Q: The target is bacterial peptide deformylase: MQNERNKAGSGEPQPMRKVLDCDSPILRKKSKPITKIDDDLIDLIKEMFVIMKTTAPKGIGFAAPQIGELIRLVVIDYGEGEMVFINPEILSREGECIYKEGCLSIPGLWADVKRAEKIRFACTNLRGKRVEGEATGILARVLQHEIDHLDGKLFTDYIEPGQEIELDEGVTLPKRFQEKLMKGDKK

The starting binder is a nanobody: QVKLQQSGGGLVQPGGSLRLSCAASESLSFFRLVGWYRQAPGNQRELVATITLGGKTNYADSVKGRFTISRDNAKNTVYLQMNNLEPGDTAVYYCNLKRYSLHAKDPDYWGQGTQVTVSS

This is the structural model for those sequences.
């Protein structure tokens, strides 16, 4: 296994990675499974939580592709503690609900997205054990959003032509998204 | 748009009990913090009690041991059980729900208010 990460174990700080924006081709690629839980992965997890907590506005979910790492890693913290999802997989979906979403890679854009209300999922925990769980509410919403990143999907893919969107003050969308959202076709 | 419907207020004698309810049109699992505030005439609105999604509660000192906040996720309803009511508890009570956003600001939603009057 090639370890290209030079995470300092001696206390030397590493530059924090930047969140990739929606124009990055990396965000459209499928991420690969994690096969080894080593110190480099642990350091990446710690870095991801730092980045997520220092964004303005603060994020509550984060996927490794958003910082250029094409591995199946998701971190979540919506105020109830830090959660790590290694190789997460949705096993089943029940119901549907609509919730307004945003994304660290598309700052200032908000839109309603329909997703499952309840999910069953599997993931590998930090001890390397495969576990299953159920989620509803905000956890289910964030998991579905972040797992999509692992498959190269953005929440904007669910916005219907003509659907109302919300932009923060002073924010303009890239022309590419404006053209997509104004057309009457999702192709 | 989240809609909140409050109920359960009224007039009660000192030492009595009331239970306030606040029903949301959306699952409580989408709210990071739900709670109750109150406002007496001439005063600022003050925190009474909150409960997180994980069940952690917080109470104003003036109501500790007398009031209990709870939630029923199946009914999308938050409750405030008020025991041993005192005249100082007289106020309009408002439920408040703070939503998650995936990032950016967390908007507040307020109920319409429920009058609680404890006779002296």
């Amino acid at each position: 296994m090639q370890n290209e990460r030079n995470k300092a174990g001696s206390g030397e700080p590493q530059p924090m990675r930047k969140v990739l924006d929606c124009d990055s081709p990396i965000l459209r690629k499928k991420s690969k499974p994690i096969t080894k839980i080593d110190d480099d992965l642990i350091d990446l997890i710690k870095e991801m939580f730092v980045i997520m907590k220092t964004t303005a506005p603060k994020g509550i979910g984060f996927a490794a592709p958003q910082i250029g790492e094409l591995i199946r890693l998701v971190v979540i913290d919506y105020g109830e503690g830090e959660m790590v999802f290694i190789n997460p997989e949705i096993l089943s979906r029940e119901g549907e609900c609509i919730y307004k979403e945003g994304c660290l890679s598309i700052p200032g854009l908000w839109a309603d997205v329909k997703r499952a209300e309840k999910i069953r999922f599997a993931c590998t925990n930090l001890r390397g054990k495969r576990v299953e769980g159920e989620a509803t509410g905000i956890l289910a919403r964030v998991l579905q959003h972040e797992i999509d990143h692992l498959d190269g999907k953005l929440f904007t893919d669910y916005i219907e032509p003509g659907q109302e969107i919300e932009l923060d003050e002073g924010v303009t969308l890239p022309k590419r998204f404006q053209e997509k959202l104004m057309k009457g076709d999702k192709k | 748009q989240v809609k909140l419907q409050q109920s359960g207020g009224g007039l009660v004698q000192p030492g009595g009990s009331l239970r306030l309810s606040c029903a949301a049109s959306e699952s409580l699992s989408f709210f990071r913090l739900v709670g109750w505030y109150r406002q007496a005439p001439g005063n600022q609105r003050e925190l009474v009690a909150t409960i997180t999604l994980g069940g952690k509660t917080n109470y104003a000192d003036s109501v500790k041991g007398r009031f209990t906040i709870s939630r029923d996720n199946a009914k999308n309803t938050v409750y405030l059980q008020m025991n041993n009511l005192e005249p100082g508890d007289t106020a309009v009570y408002y439920c408040n729900l703070k939503r998650y956003s995936l990032h950016a600001k967390d908007p507040d939603y307020w109920g319409q208010g429920t009058q609680v009057t404890v006779s002296s």

How does it sit on the target?

A: It has no reliable predicted placement, so its contacts are unknown. All structures and outcomes here come from computation rather than measurement. Residues are numbered sequentially along each chain, not by an antibody scheme.

Q: That design is our baseline. True or false: L53R, which puts a charge in CDR2, weakens binding.

A: True, predicted binding weakens. Neither version settles into a dependable pose, so contacts cannot say why.

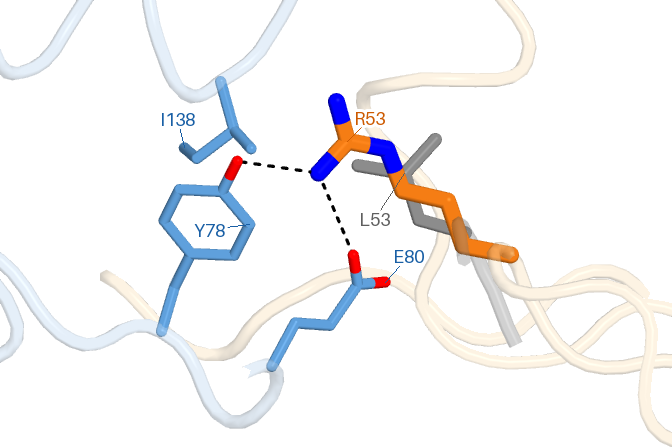
L53R is shown with target Y78, E80 and I138, the old side chain in gray, the new in orange and target residues in blue. In every panel, a dashed line is a polar contact in that particular model; the text counts only contacts that most of the models share.

Q: Does F30Y+Y100F, adding a hydroxyl in CDR1 and removing one in CDR3, reduce binding?

A: No, predicted binding holds, and the baseline stays. This mutant does adopt a pose, with Y30 against target C97, Y99, G137 and I138, and F100 against target Y78 and I138.

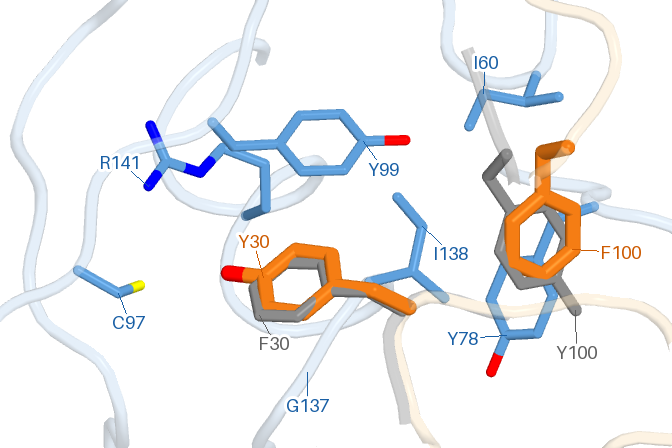
F30Y+Y100F is shown with target Y78, C97, Y99, G137 and I138.

Q: In which direction does F30V, trading that CDR1 ring for a small branched side chain, push binding?

A: Downward, in the prediction. Lost aromatic surface may matter, but no trustworthy pose confirms it.

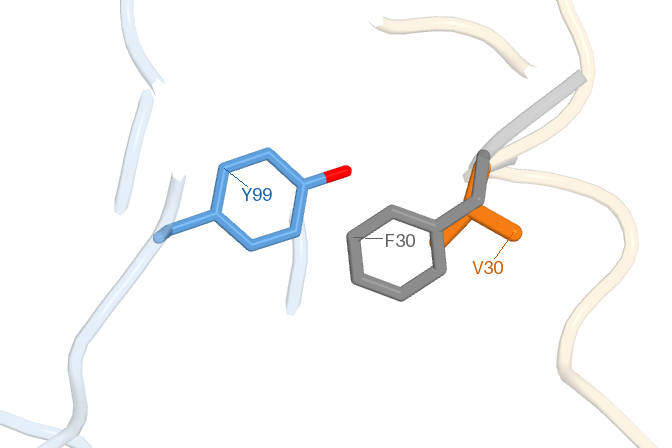
F30V is shown with target Y99, the old binder overlaid on the new pose.

Q: Compare S29Q+G54Y+R99L+Y100V, spanning all three CDRs, with the baseline: which binds more tightly?

A: The baseline is predicted to. The mutant's placement is uncertain, and no single mutation can be blamed.

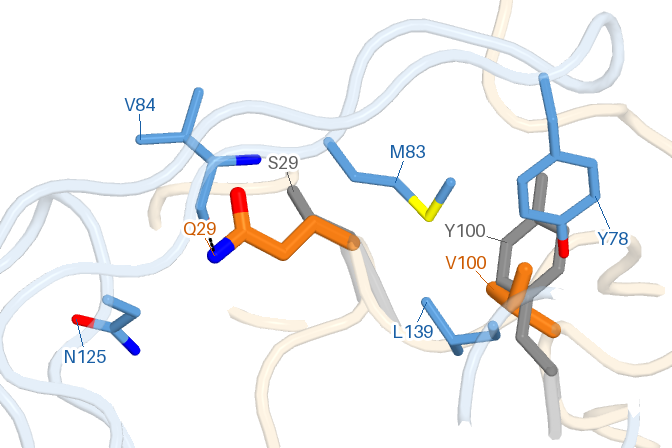
Y100V and S29Q are overlaid with target Y78, M83, V84, N125 and L139.

Q: True or false: T52K+Y100I+H103L+A104L, with lysine in CDR2 and a more aliphatic CDR3, weakens binding.

A: True, it is computed to be weaker, with no dependable contacts to explain the drop.

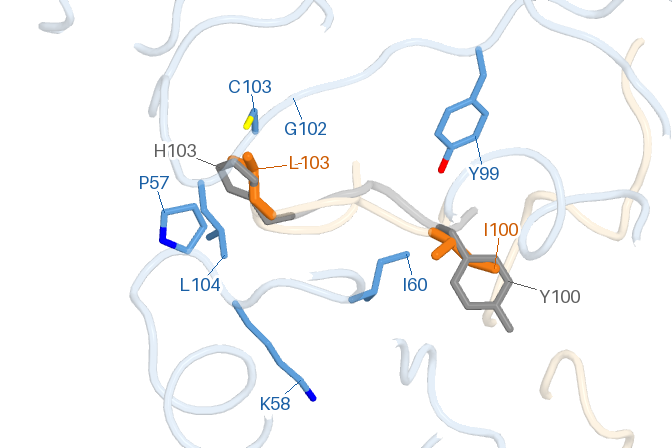
H103L and Y100I are shown with target I60, Y99, C103 and L104.

Q: Does F30W+L102Y+H103M+A104V, adding bulk to CDR1 and CDR3, reduce binding?

A: Yes, it reduces predicted binding. Without a settled pose, the cause stays open.

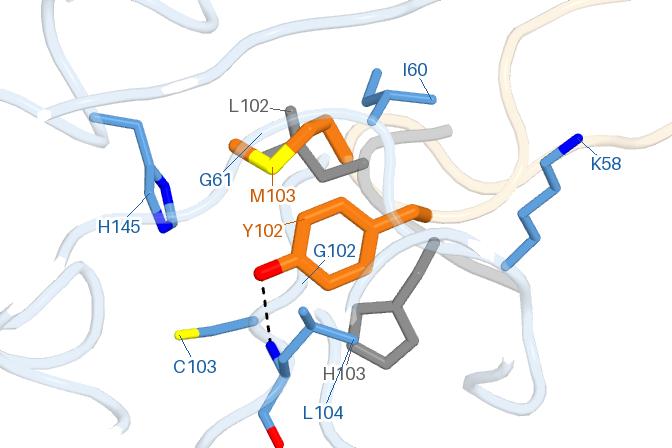
L102Y and H103M are shown with target I60, C103, L104 and H145.

Q: Which way does L102P+A104S, placing proline and serine in CDR3, push binding?

A: Nowhere; modelled binding stays about level. Placement remains unresolved, and the baseline is kept.

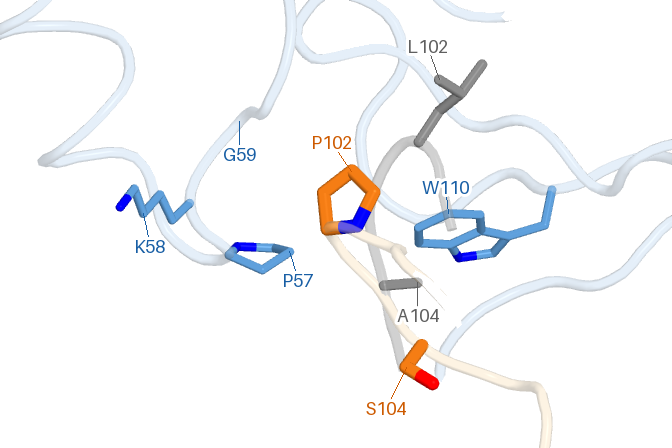
L102P+A104S is overlaid with target P57, K58, G59 and W110.

Q: Which binds more tightly, the baseline or R99Y, which swaps a CDR3 charge for a ring?

A: The baseline, by prediction. Arginine may suit this position, although neither model shows why.

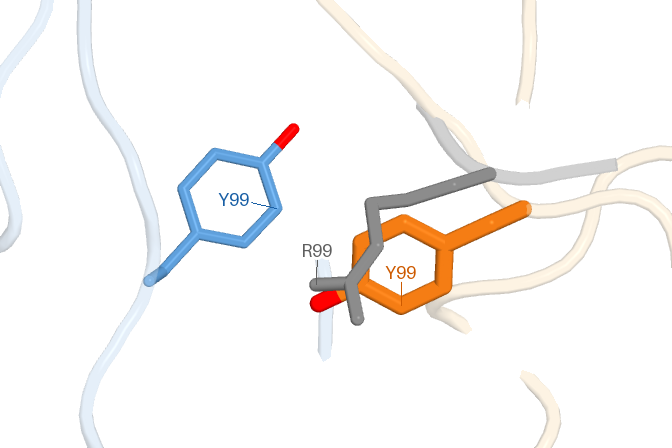
The binder's R99Y is shown with the target's own Y99.

Q: True or false: F30V+G54D+R99Y+H103F, altering every CDR, makes a weaker binder.

A: True, as modelled. No clear pose emerges, but F30V and R99Y are each unfavorable alone and plausibly contribute.

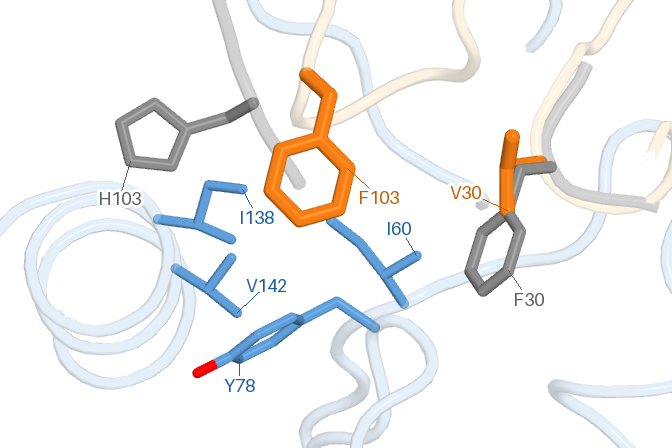
H103F and F30V are overlaid with target I60, Y78, I138 and V142.

Q: Does G54H+H103E, with histidine in CDR2 and an acid in CDR3, reduce binding?

A: Yes, it is expected to. The uncertain placement offers no explanation.

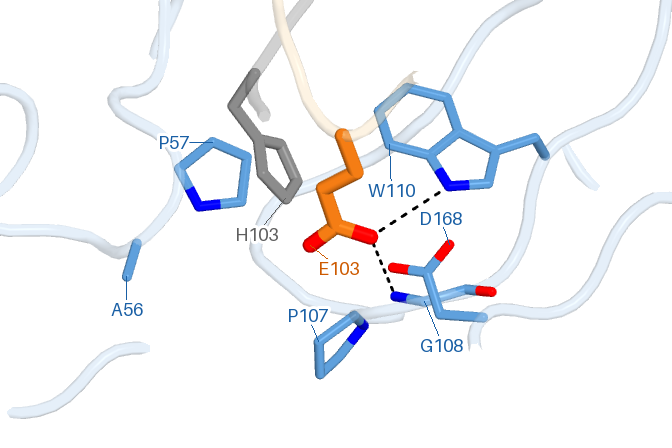
H103E is overlaid with target P57, P107, W110 and D168.

Q: In which direction does S101R+A104G, adding a charge and removing a methyl in CDR3, push binding?

A: Sharply upward in the prediction, and this becomes the baseline. R101 lies against target W110 and forms a salt bridge with target E166, despite the like charge of target K100 nearby. G104 only grazes target P57, K58 and W110. Arginine's long, positive side chain plausibly anchors the loop, though glycine's flexibility may share the credit.

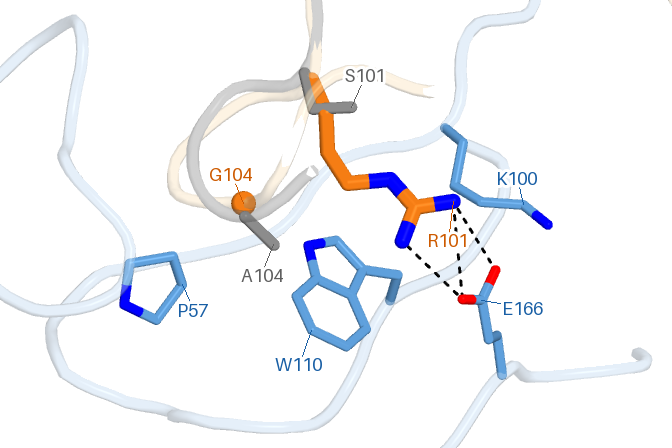
S101R+A104G is shown with target P57, K100, W110 and E166.

Q: What do the residues replaced in R32I+G54D+R99K+L102F touch in this baseline?

A: R32 brushes target Y78, the G54 backbone hydrogen-bonds to target E80, and R99 rests on target Y99. L102 nestles among target I60, Y99, E101, R141, V142 and H145, with a backbone hydrogen bond to target W110.

Q: Which binds more tightly, mutant or baseline?

A: The baseline, by a wide predicted margin, and the mutant loses its defined pose. Phenylalanine might crowd the leucine's pocket, or aspartate might repel target E80, but the effects cannot be separated.

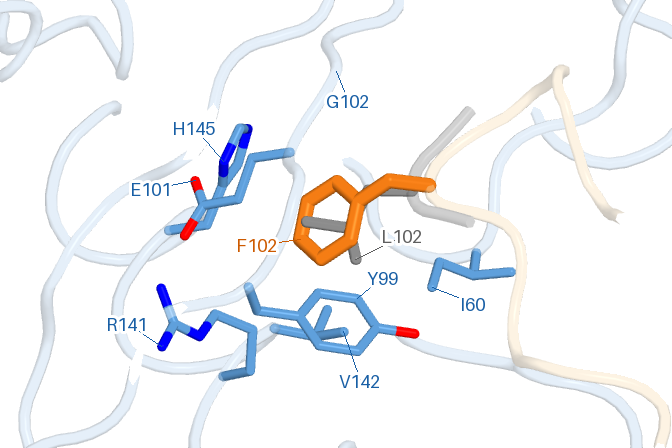
L102F is shown with target I60, Y99, E101, R141, V142 and H145.

Q: And those in S29L+F30Y+L33T+V34A, all in CDR1?

A: S29 lightly touches target G137 and I138, while F30 presses against both, plus target C97 and Y99. L33 and V34 make no consistent target contact.

Q: True or false: this mutant binds more weakly.

A: False, it is predicted to bind more strongly and becomes the baseline. L29 makes a backbone-to-backbone hydrogen bond with target I138, and Y30 keeps the ring's contacts except target C97. The unchanged R32 gains a hydrogen bond to the backbone of target Y78. The loop may be seated better, though no single mutation earns the credit.

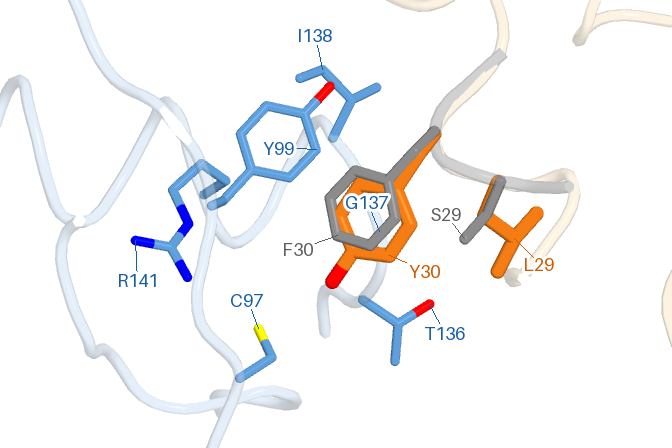
F30Y and S29L are shown with target C97, Y99, G137 and I138.

Q: Y30S+R99K changes that ring and the arginine resting on target Y99. Does it reduce binding?

A: Yes, predicted binding falls steeply, and the pose becomes unreliable. Serine probably cannot cover the ring's patch, and lysine lacks arginine's flat end group; either could matter.

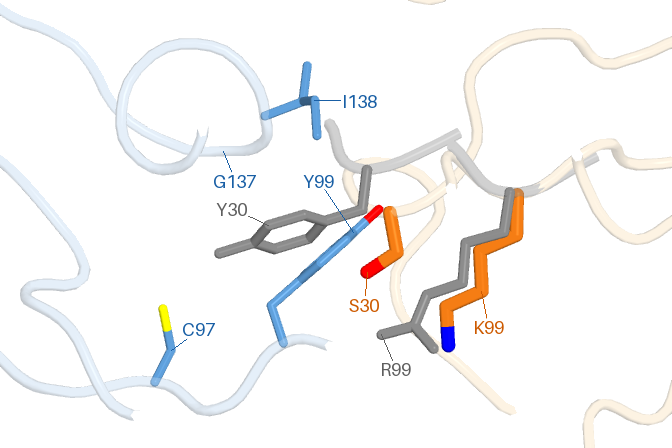
Y30S+R99K is shown with target C97, Y99, G137 and I138.

Q: R101D replaces the arginine touching target W110 and E166. Which way does it push binding?

A: Far downward, as computed, leaving no dependable pose. Aspartate likely repels target E166 and, like the original serine, offers little surface to target W110.

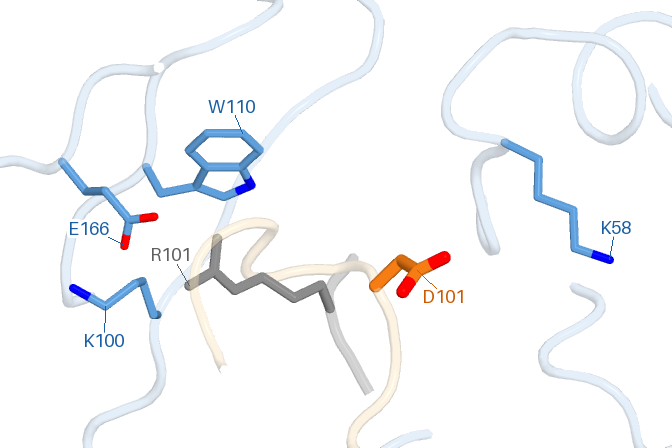
R101D is laid onto the earlier pose with target K58, K100, W110 and E166.

Q: F31V shrinks a CDR1 residue with no persistent target contact. Which binds more tightly, mutant or baseline?

A: The mutant is predicted to, and it becomes the baseline. V31 also makes no lasting contact. Elsewhere, Y30 gains packing against target R141, while L53 loses it with target E80 and L102 with target H145. An indirect effect on loop shape is possible, but the contacts do not clearly explain the gain.

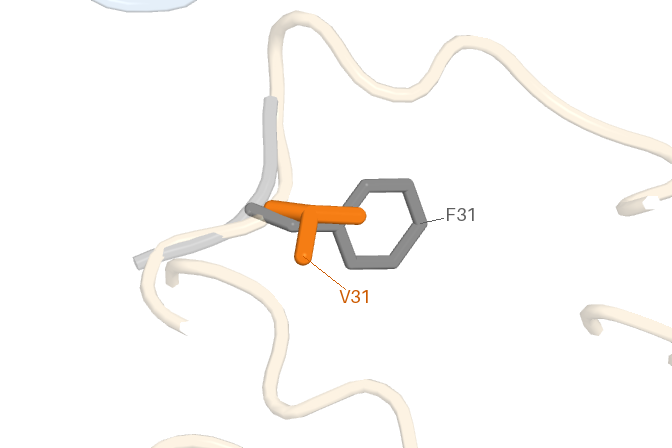
F31V is shown with no target residue close enough to draw.

Q: What do the residues replaced in L29Y+Y100Q touch?

A: L29 sits against target G137 and keeps its backbone bond to target I138. Y100 lies against target Y78 and I138, hydrogen-bonds to the backbone of that Y78, and bonds through its own backbone to target Y99.

Q: True or false: this mutant binds more weakly.

A: True, far more weakly in the prediction, with no reliable placement. Glutamine may forfeit the ring's packing, or tyrosine may be too bulky at 29.

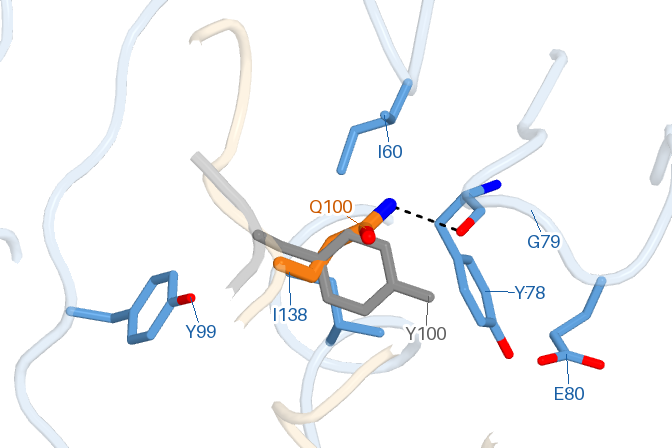
Y100Q is shown with target I60, Y78, Y99 and I138.

Q: Which design comes out best overall?

A: The one carrying S29L+F30Y+F31V+L33T+V34A+S101R+A104G. It has a confidently modelled interface and far better predicted binding than the start.

Its sequence is: QVKLQQSGGGLVQPGGSLRLSCAASESLLYVRTAGWYRQAPGNQRELVATITLGGKTNYADSVKGRFTISRDNAKNTVYLQMNNLEPGDTAVYYCNLKRYRLHGKDPDYWGQGTQVTVSS

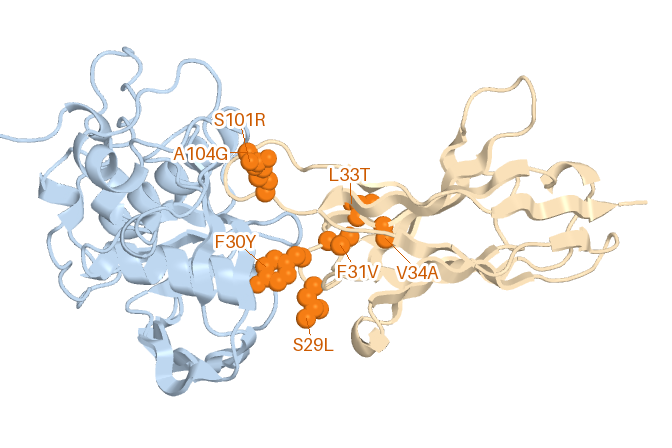
The final complex shows the target in pale blue, the binder in pale orange and side chains that differ from the start as orange spheres.

Q: What does this target want from a binder?

A: The predictions favor a CDR3 with an aromatic ring at 100 against target Y78 and I138, and arginine at 101 reaching target W110 and E166. They keep leucine at 102 in the pocket around target I60 and V142, and histidine at 103 against target G59 to G61 and G102 to L104.

In CDR1, they favor phenylalanine or tyrosine at 30 over target Y99, G137 and I138, and valine over phenylalanine at 31. Hydrogen bonds from R32 and the backbones of L29 and CDR2's G54 complete the binder's grip.

They argue against an acid at 101, a small side chain at 30 and, in the starting design, arginine at 53 or tyrosine at 99. Larger rings at 102 also look unpromising, though they appear only alongside other mutations.